Fitting a nanobody to the edge of a STAS domain

An exposed β-strand poses two chemical problems at once. Its backbone needs hydrogen-bond partners in the proper register, and the side chains around it need neighbours of suitable shape and charge. On the target here, a STAS domain-containing protein from Actinomycetota, such a strand lies beside a helix, in a surface that mixes hydrophobic groups with positively charged arginines. The binder is a nanobody of 122 residues. All structures and binding outcomes described here are computed rather than measured.

Target sequence: MAEKAAERPRRVDVGFAGGQTLTMRLTEDAFSGLRDALASDRSNRWHEVESEEDVVTIDLSQVIYVRRDQGEQRVGFHGA

Starting nanobody: EVQLVESGGGLVQPGGSLRLSCAASGFPVSDAFMAWYRQAPGKGRELVAGIKSSGSTNYADSVKGRFTISRDNAKNTLYLQMNSLRPEDTAVYYCAALVLVDPEDELYVWYWGQGTLVTVSS

Numbering runs sequentially along each chain and follows no antibody scheme. In the starting model, the nanobody's third binding loop, CDR3, pairs with the target strand: binder residues 105 and 106 form backbone hydrogen bonds with target Arg68, binder Tyr108 with target Val66, and binder Trp110 with target Ile64. Each variant alters the nanobody that is the running best, initially this starting design.

The first variant combines Glu106→Asp with Leu107→Phe in CDR3, and its predicted affinity rises above that of the start. The shorter Asp106 keeps a salt bridge to target Arg68 and now rests against target Phe31, although it gives up the backbone bond to Arg68 and a salt bridge to target Arg10. Phe107 meets target Tyr65 and Arg67 as leucine did, and its ring may suit their flat groups better. The credit cannot be divided, and both changes are carried forward.

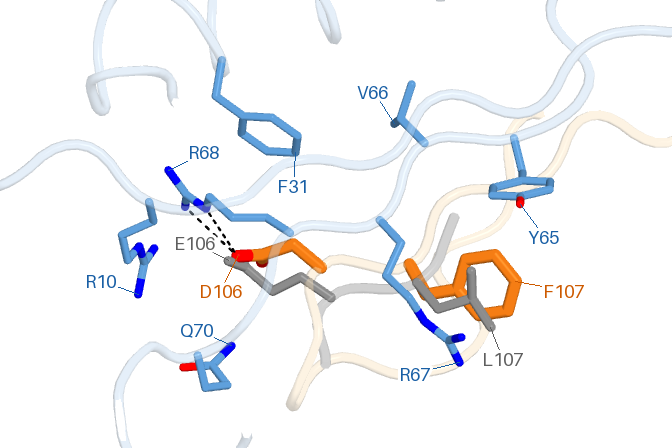
Glu106→Asp and Leu107→Phe, with old side chains in gray, new ones in orange, and target residues including Phe31, Tyr65, Arg67 and Arg68 in blue. Throughout, dashed lines are the polar contacts of just the one model drawn; some don't hold up in repeat predictions, and the text doesn't count them.

The CDR3 changes Asp102→Ser and Phe107→Ile seem to hurt predicted binding badly. Asp102 only grazes target Arg67, whereas Phe107 lies against both that arginine and target Tyr65. The variant cannot be placed reliably on the target, so losing the ring, losing the charge or both could be responsible.

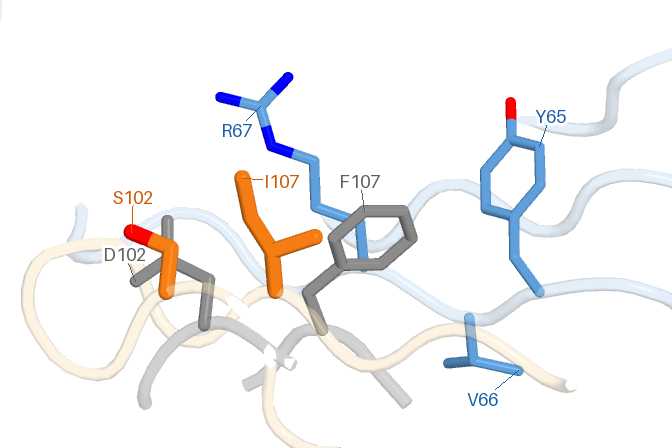
Asp102→Ser and Phe107→Ile beside target Tyr65, Val66 and Arg67.

The computed effect of Phe107→Glu with Tyr108→Val is strongly negative. In the running best, Tyr108 touches target Val66 on the strand and Phe31 and Arg35 on the helix, and hydrogen-bonds to that arginine. Removing two adjacent rings probably strips away much of the loop's contact surface, and no dependable complex emerges.

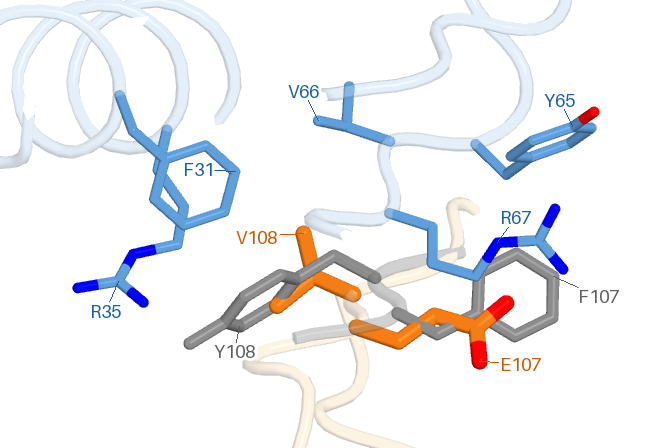
Phe107→Glu and Tyr108→Val with target Phe31, Arg35 and Tyr65 to Arg67.

The variant with Pro103→Val and Val109→Asn, both in CDR3, is expected to lose affinity. Pro103 brushes target Gln70, and its replacement finds no lasting contact. Asn109 still meets target Tyr65, but a polar amide may be a poorer partner for that ring than valine. Removing proline could also loosen the loop.

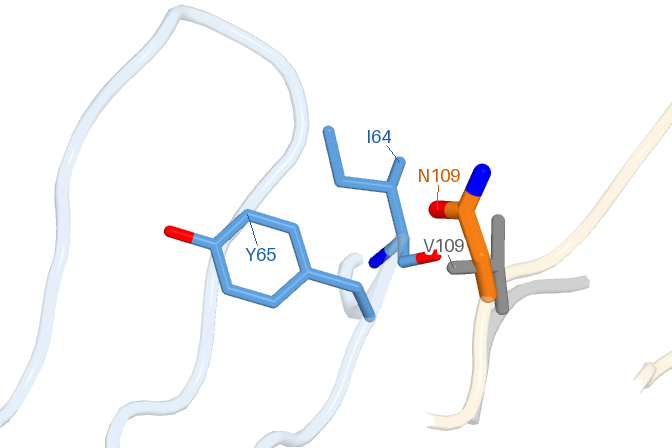
Val109→Asn next to target Ile64 and Tyr65.

In terms of predicted binding, Asp105→Trp with Asp106→Asn is a long step backward. Binder Asp105 forms salt bridges with target Arg67 and Arg74, and binder Asp106 forms one with target Arg68. The variant, for which no reliable binding mode is found, removes both negative charges and adds a bulky indole. Either alteration might disturb the fit among these arginines.

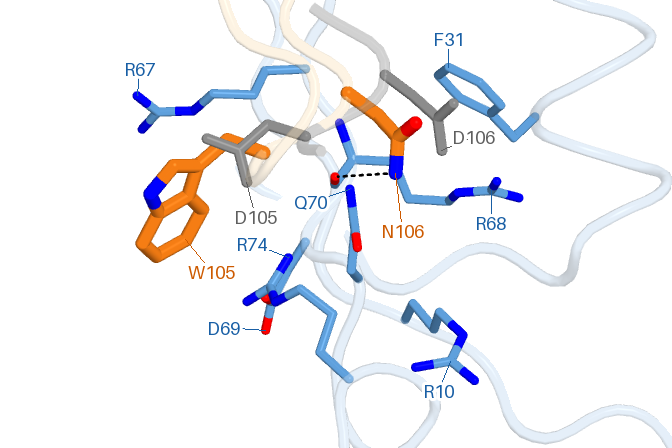
Asp105→Trp and Asp106→Asn among target Phe31, Arg67, Arg68 and Arg74.

According to the model, Glu104→Thr with Phe107→Met likely diminishes binding. Thr104 retains the backbone hydrogen bond to target Gln70, and Met107 still reaches target Tyr65 and Arg67, so the contacts do not explain the loss. One possibility is that flexible methionine pays more to settle into place than a rigid ring does.

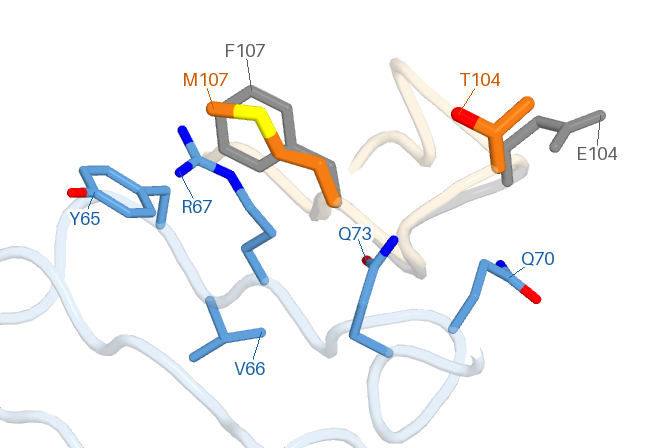
Glu104→Thr and Phe107→Met near target Tyr65, Arg67 and Gln70.

With Tyr108→Phe and Val109→Ile, predicted affinity sinks below the running best. Phe108 keeps tyrosine's neighbours and its backbone bond to target Val66, but without the hydroxyl it makes no hydrogen bond to target Arg35. Ile109 stays against target Tyr65. The missing bond is a plausible cause, though isoleucine's extra bulk may contribute.

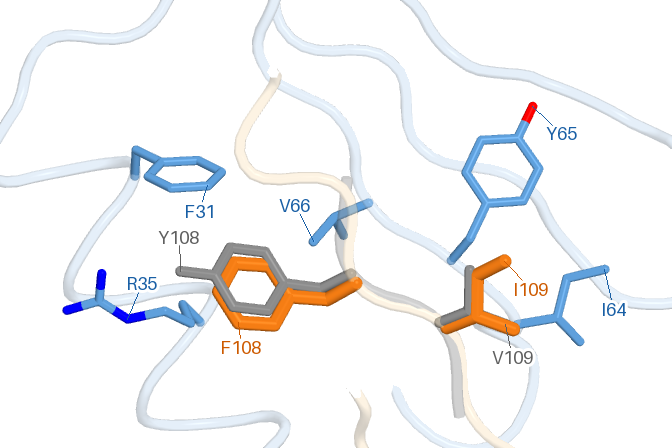
Tyr108→Phe and Val109→Ile with target Phe31, Arg35 and Ile64 to Val66.

The changes Tyr108→Asp and Val109→Leu appear to do severe harm to modelled binding, leaving no trustworthy complex to inspect. Leucine preserves the hydrophobic character of the valine that faces target Tyr65. Suspicion therefore falls more on aspartate, which is too short to span the target's helix and strand as tyrosine does.

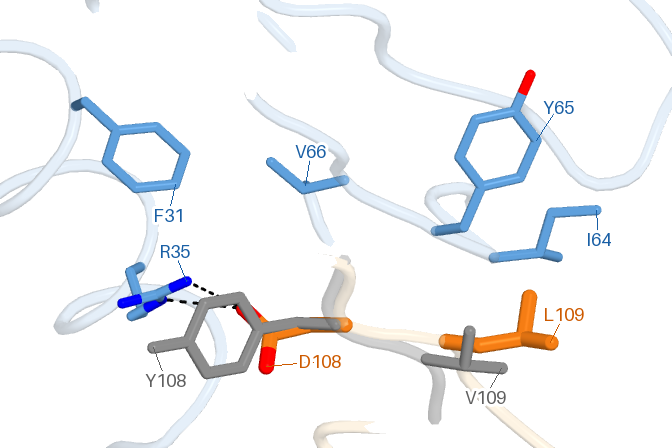
Tyr108→Asp and Val109→Leu beside target Phe31, Arg35, Tyr65 and Val66.

The predicted effect of Tyr59→His in CDR2, together with Asp105→Thr, is positive. Neither residue at binder position 59 touches the target consistently. Thr105 keeps the backbone bond to target Arg68 but forfeits the salt bridges to target Arg67 and Arg74, so the contacts offer no clear reason for a gain. Threonine favors extended backbones and may steady the strand pairing, although its contribution is not isolated. Both changes join the running best.

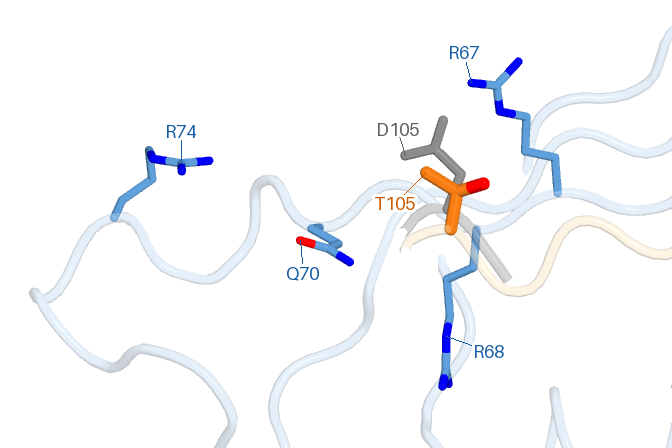
Asp105→Thr with target Arg67, Arg68, Gln70 and Arg74.

The variant carrying only Tyr108→Asp is expected to lose a great deal of affinity. In the running best, the tyrosine leans on target Arg35 and Val66; with aspartate, the nanobody has no well-defined position. This single change is enough to cause the loss, and it suggests that a negative charge near Arg35 cannot substitute for the ring's broad surface.

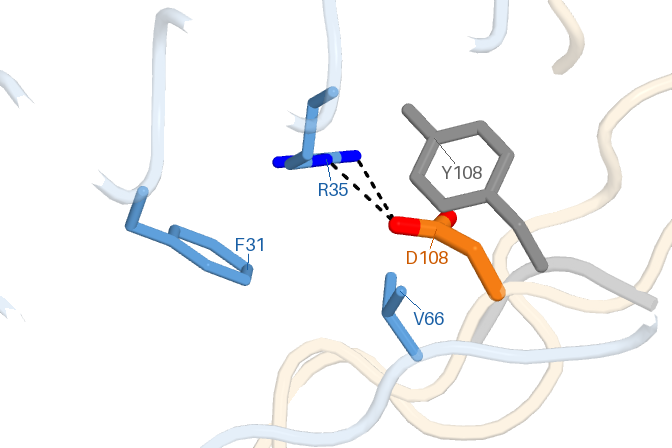
Tyr108→Asp facing target Phe31, Arg35 and Val66.

For modelled binding, Phe33→Tyr in CDR1 with Phe107→Leu is a step backward. Tyr33 still touches target Ala39, and Leu107 still touches target Tyr65 and Arg67. Elsewhere, binder Trp110 gains contact with target Arg42 while binder Asn58 leaves target Asp41, hinting at a small shift. The result fits a preference for phenylalanine at 107, though the new hydroxyl at 33 could also matter.

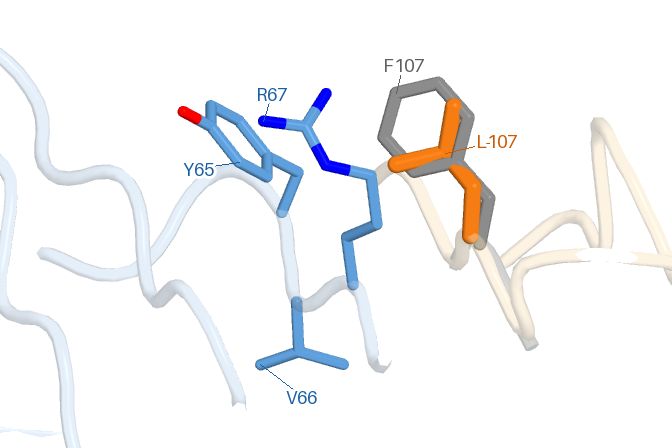
Phe107→Leu alongside target Tyr65, Val66 and Arg67.

From what the model says, Leu98→Tyr with Phe107→Glu likely weakens binding sharply. Leu98, near the start of CDR3, sits against the nonpolar target residues Leu38 and Ala39. The variant brings a hydroxyl toward that patch and replaces the ring beside target Tyr65 with a charge. Either could be costly, and the predicted complex is too uncertain to distinguish them.

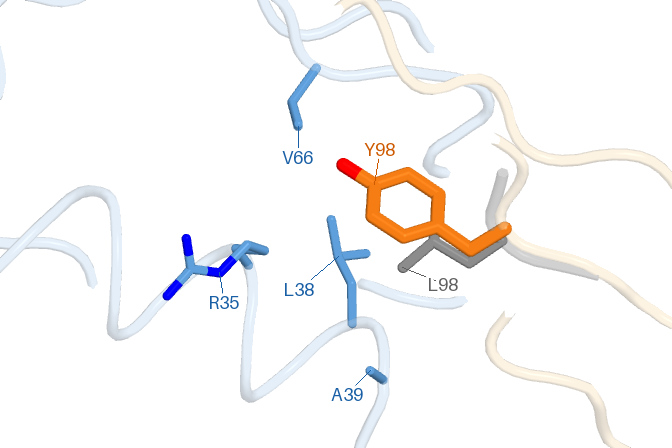
Leu98→Tyr, laid onto the earlier design's pose, with target Arg35, Leu38, Ala39 and Val66.

With Asn58→Lys in CDR2 and Asp106→Glu, computed affinity falls far below the running best. Binder Asn58 adjoins target Asp41, so a lysine might seem to offer a salt bridge, yet no convincing complex results. The longer acid at 106 may fit less well between target Phe31 and Arg68. However, the starting design accommodates glutamate there, so lysine may share the responsibility.

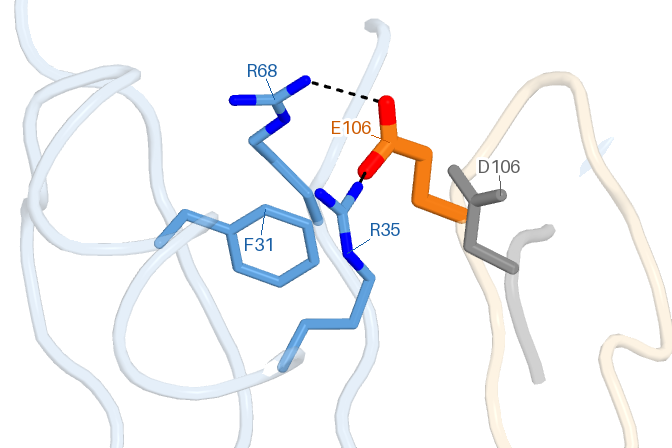
Asp106→Glu near target Phe31, Arg35 and Arg68.

The Leu98→Phe change seems to help predicted binding. Phenylalanine meets the same target residues as leucine, Leu38 and Ala39, where the helix gives way to a loop. Its larger surface probably covers this nonpolar patch more fully without introducing a polar group. Here the gain belongs to a single change, which is carried forward.

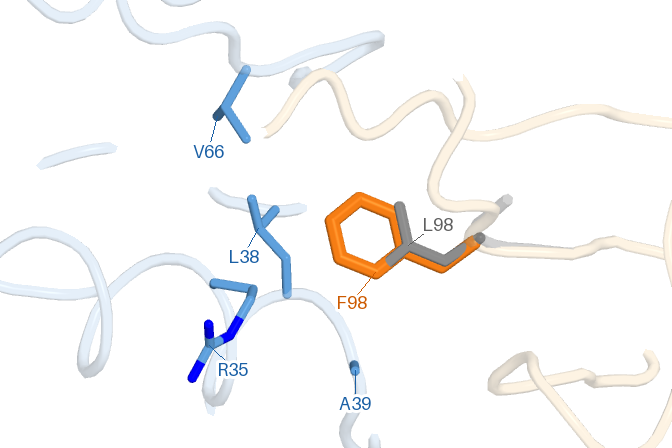
Leu98→Phe with target Arg35, Leu38, Ala39 and Val66.

The modelled effect of Phe107→Asp is strongly negative. Without the ring against target Tyr65 and Arg67, the nanobody cannot be positioned with confidence. Aspartate could in principle pair with the arginine, but this result, like both variants containing Glu107, suggests that the site needs hydrophobic coverage more than an opposite charge.

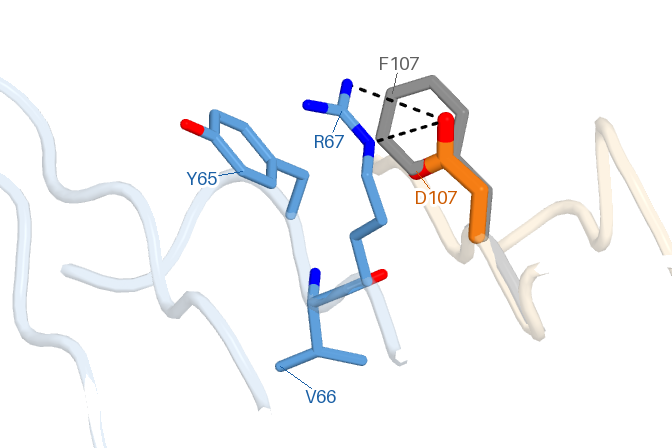
Phe107→Asp beside target Tyr65, Val66 and Arg67.

The variant with Asp106→Tyr and Tyr108→Trp is predicted to lose affinity. Tyr106 remains against target Phe31 and Arg68 but cannot form the salt bridge. Trp108 keeps target Arg35 and Val66 as neighbours yet, despite its size, loses touch with Phe31. A backbone hydrogen bond gained between binder Glu104 and target Gln70 apparently does not compensate.

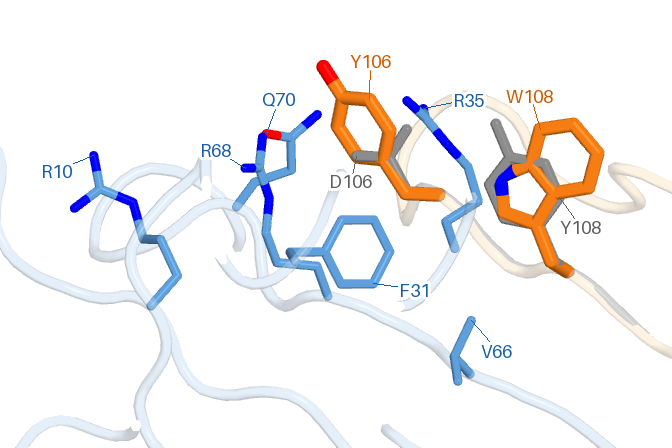
Asp106→Tyr and Tyr108→Trp among target Phe31, Arg35, Val66 and Arg68.

In terms of computed binding, Phe107→Leu with Tyr108→Trp is a setback. Leu107 presents a smaller surface to target Tyr65 and Arg67, and Trp108 again misses target Phe31 while keeping its backbone bond to Val66. The repetition suggests that an indole fits this space differently from tyrosine, although neither change is tested alone.

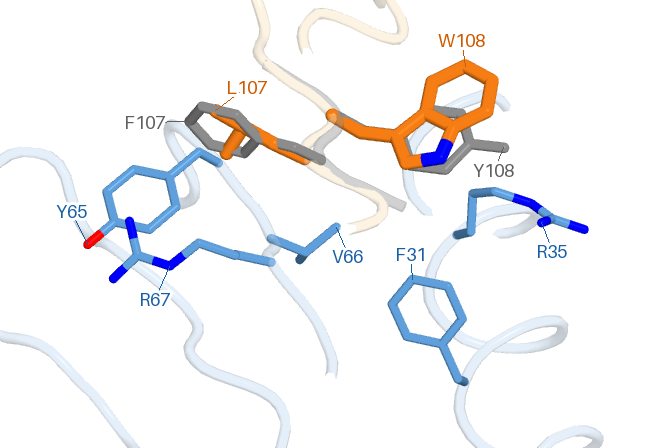
Phe107→Leu and Tyr108→Trp with target Phe31, Arg35 and Tyr65 to Arg67.

The model indicates that Phe98→Ile with Phe107→Tyr likely diminishes binding greatly. Ile98 touches target Leu38 but no longer Ala39, and the binder's framework residue Leu47 parts from target Asp41. Tyr107 retains contact with target Tyr65 and Arg67. Poorer coverage of the target loop may explain the drop, but a cost from the added hydroxyl cannot be excluded.

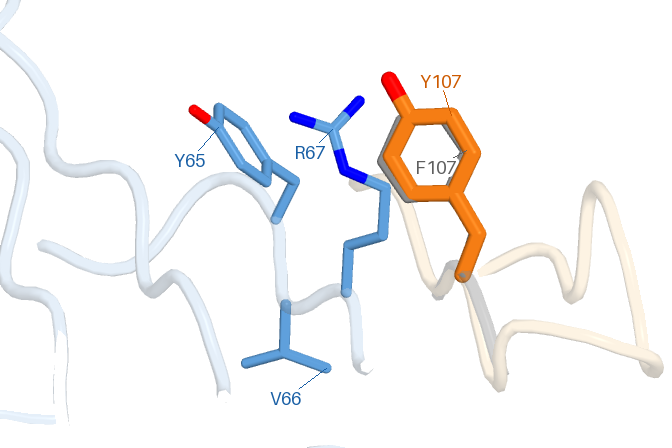
Phe107→Tyr next to target Tyr65, Val66 and Arg67.

The Glu104→Asn variant's predicted affinity stays about level with the running best. Glu104 makes only glancing contact with target Gln70, whereas Asn104 forms a backbone hydrogen bond to it. Glutamate and threonine make such a bond in other variants too, so it probably depends little on the side chain. The change is not kept.

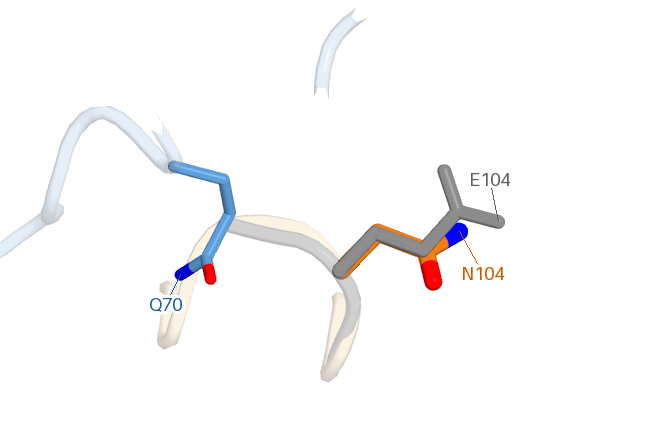
Glu104→Asn beside target Gln70.

The best design overall carries Tyr59→His, Leu98→Phe, Asp105→Thr, Glu106→Asp and Leu107→Phe. It is predicted to bind far better than the start, and its interface is modelled with confidence.

Final nanobody: EVQLVESGGGLVQPGGSLRLSCAASGFPVSDAFMAWYRQAPGKGRELVAGIKSSGSTNHADSVKGRFTISRDNAKNTLYLQMNSLRPEDTAVYYCAAFVLVDPETDFYVWYWGQGTLVTVSS

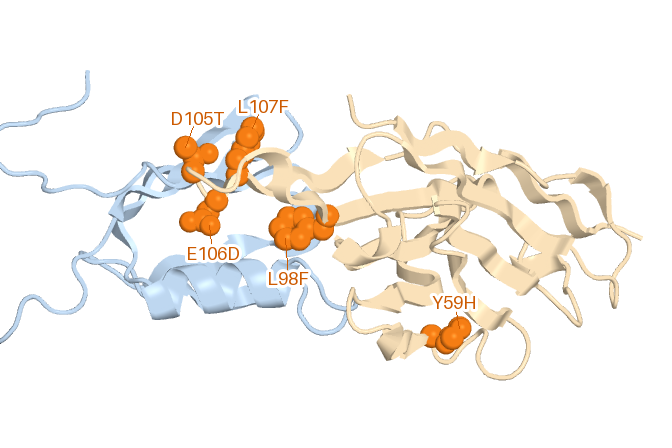
The whole final complex, with the target in pale blue, the nanobody in pale orange, and side chains that differ from the start as orange spheres.

Against this target, the predictions favor a CDR3 that runs along the exposed strand, fastened by backbone hydrogen bonds from binder Thr105, Tyr108 and Trp110 to target Arg68, Val66 and Ile64, respectively. The clearest side-chain preferences are aromatic. Binder Phe98 covers target Leu38 and Ala39, binder Phe107 lies against target Tyr65 and Arg67, and binder Tyr108 spans target Phe31, Arg35 and Val66. Each is supported by a variant that changes only that position.

Paired changes point more tentatively to a short acid at binder position 106 for target Arg68, threonine at 105, and a compact hydrophobic residue at 109 for target Tyr65. Binder Phe33 and Leu47 complete the interface along the target loop from Ala39 to Asp41, while binder position 104 accepts either glutamate or asparagine.

The predictions most clearly disfavor aspartate in place of the ring at binder position 107 or 108, even though target arginines lie beside both. Variants with other replacements for Phe107 or Tyr108 also fare worse, though always in company with a second change. The favored binder keeps its backbone paired, offers an acid to Arg68, and meets Arg35 and Arg67 with closely fitting rings.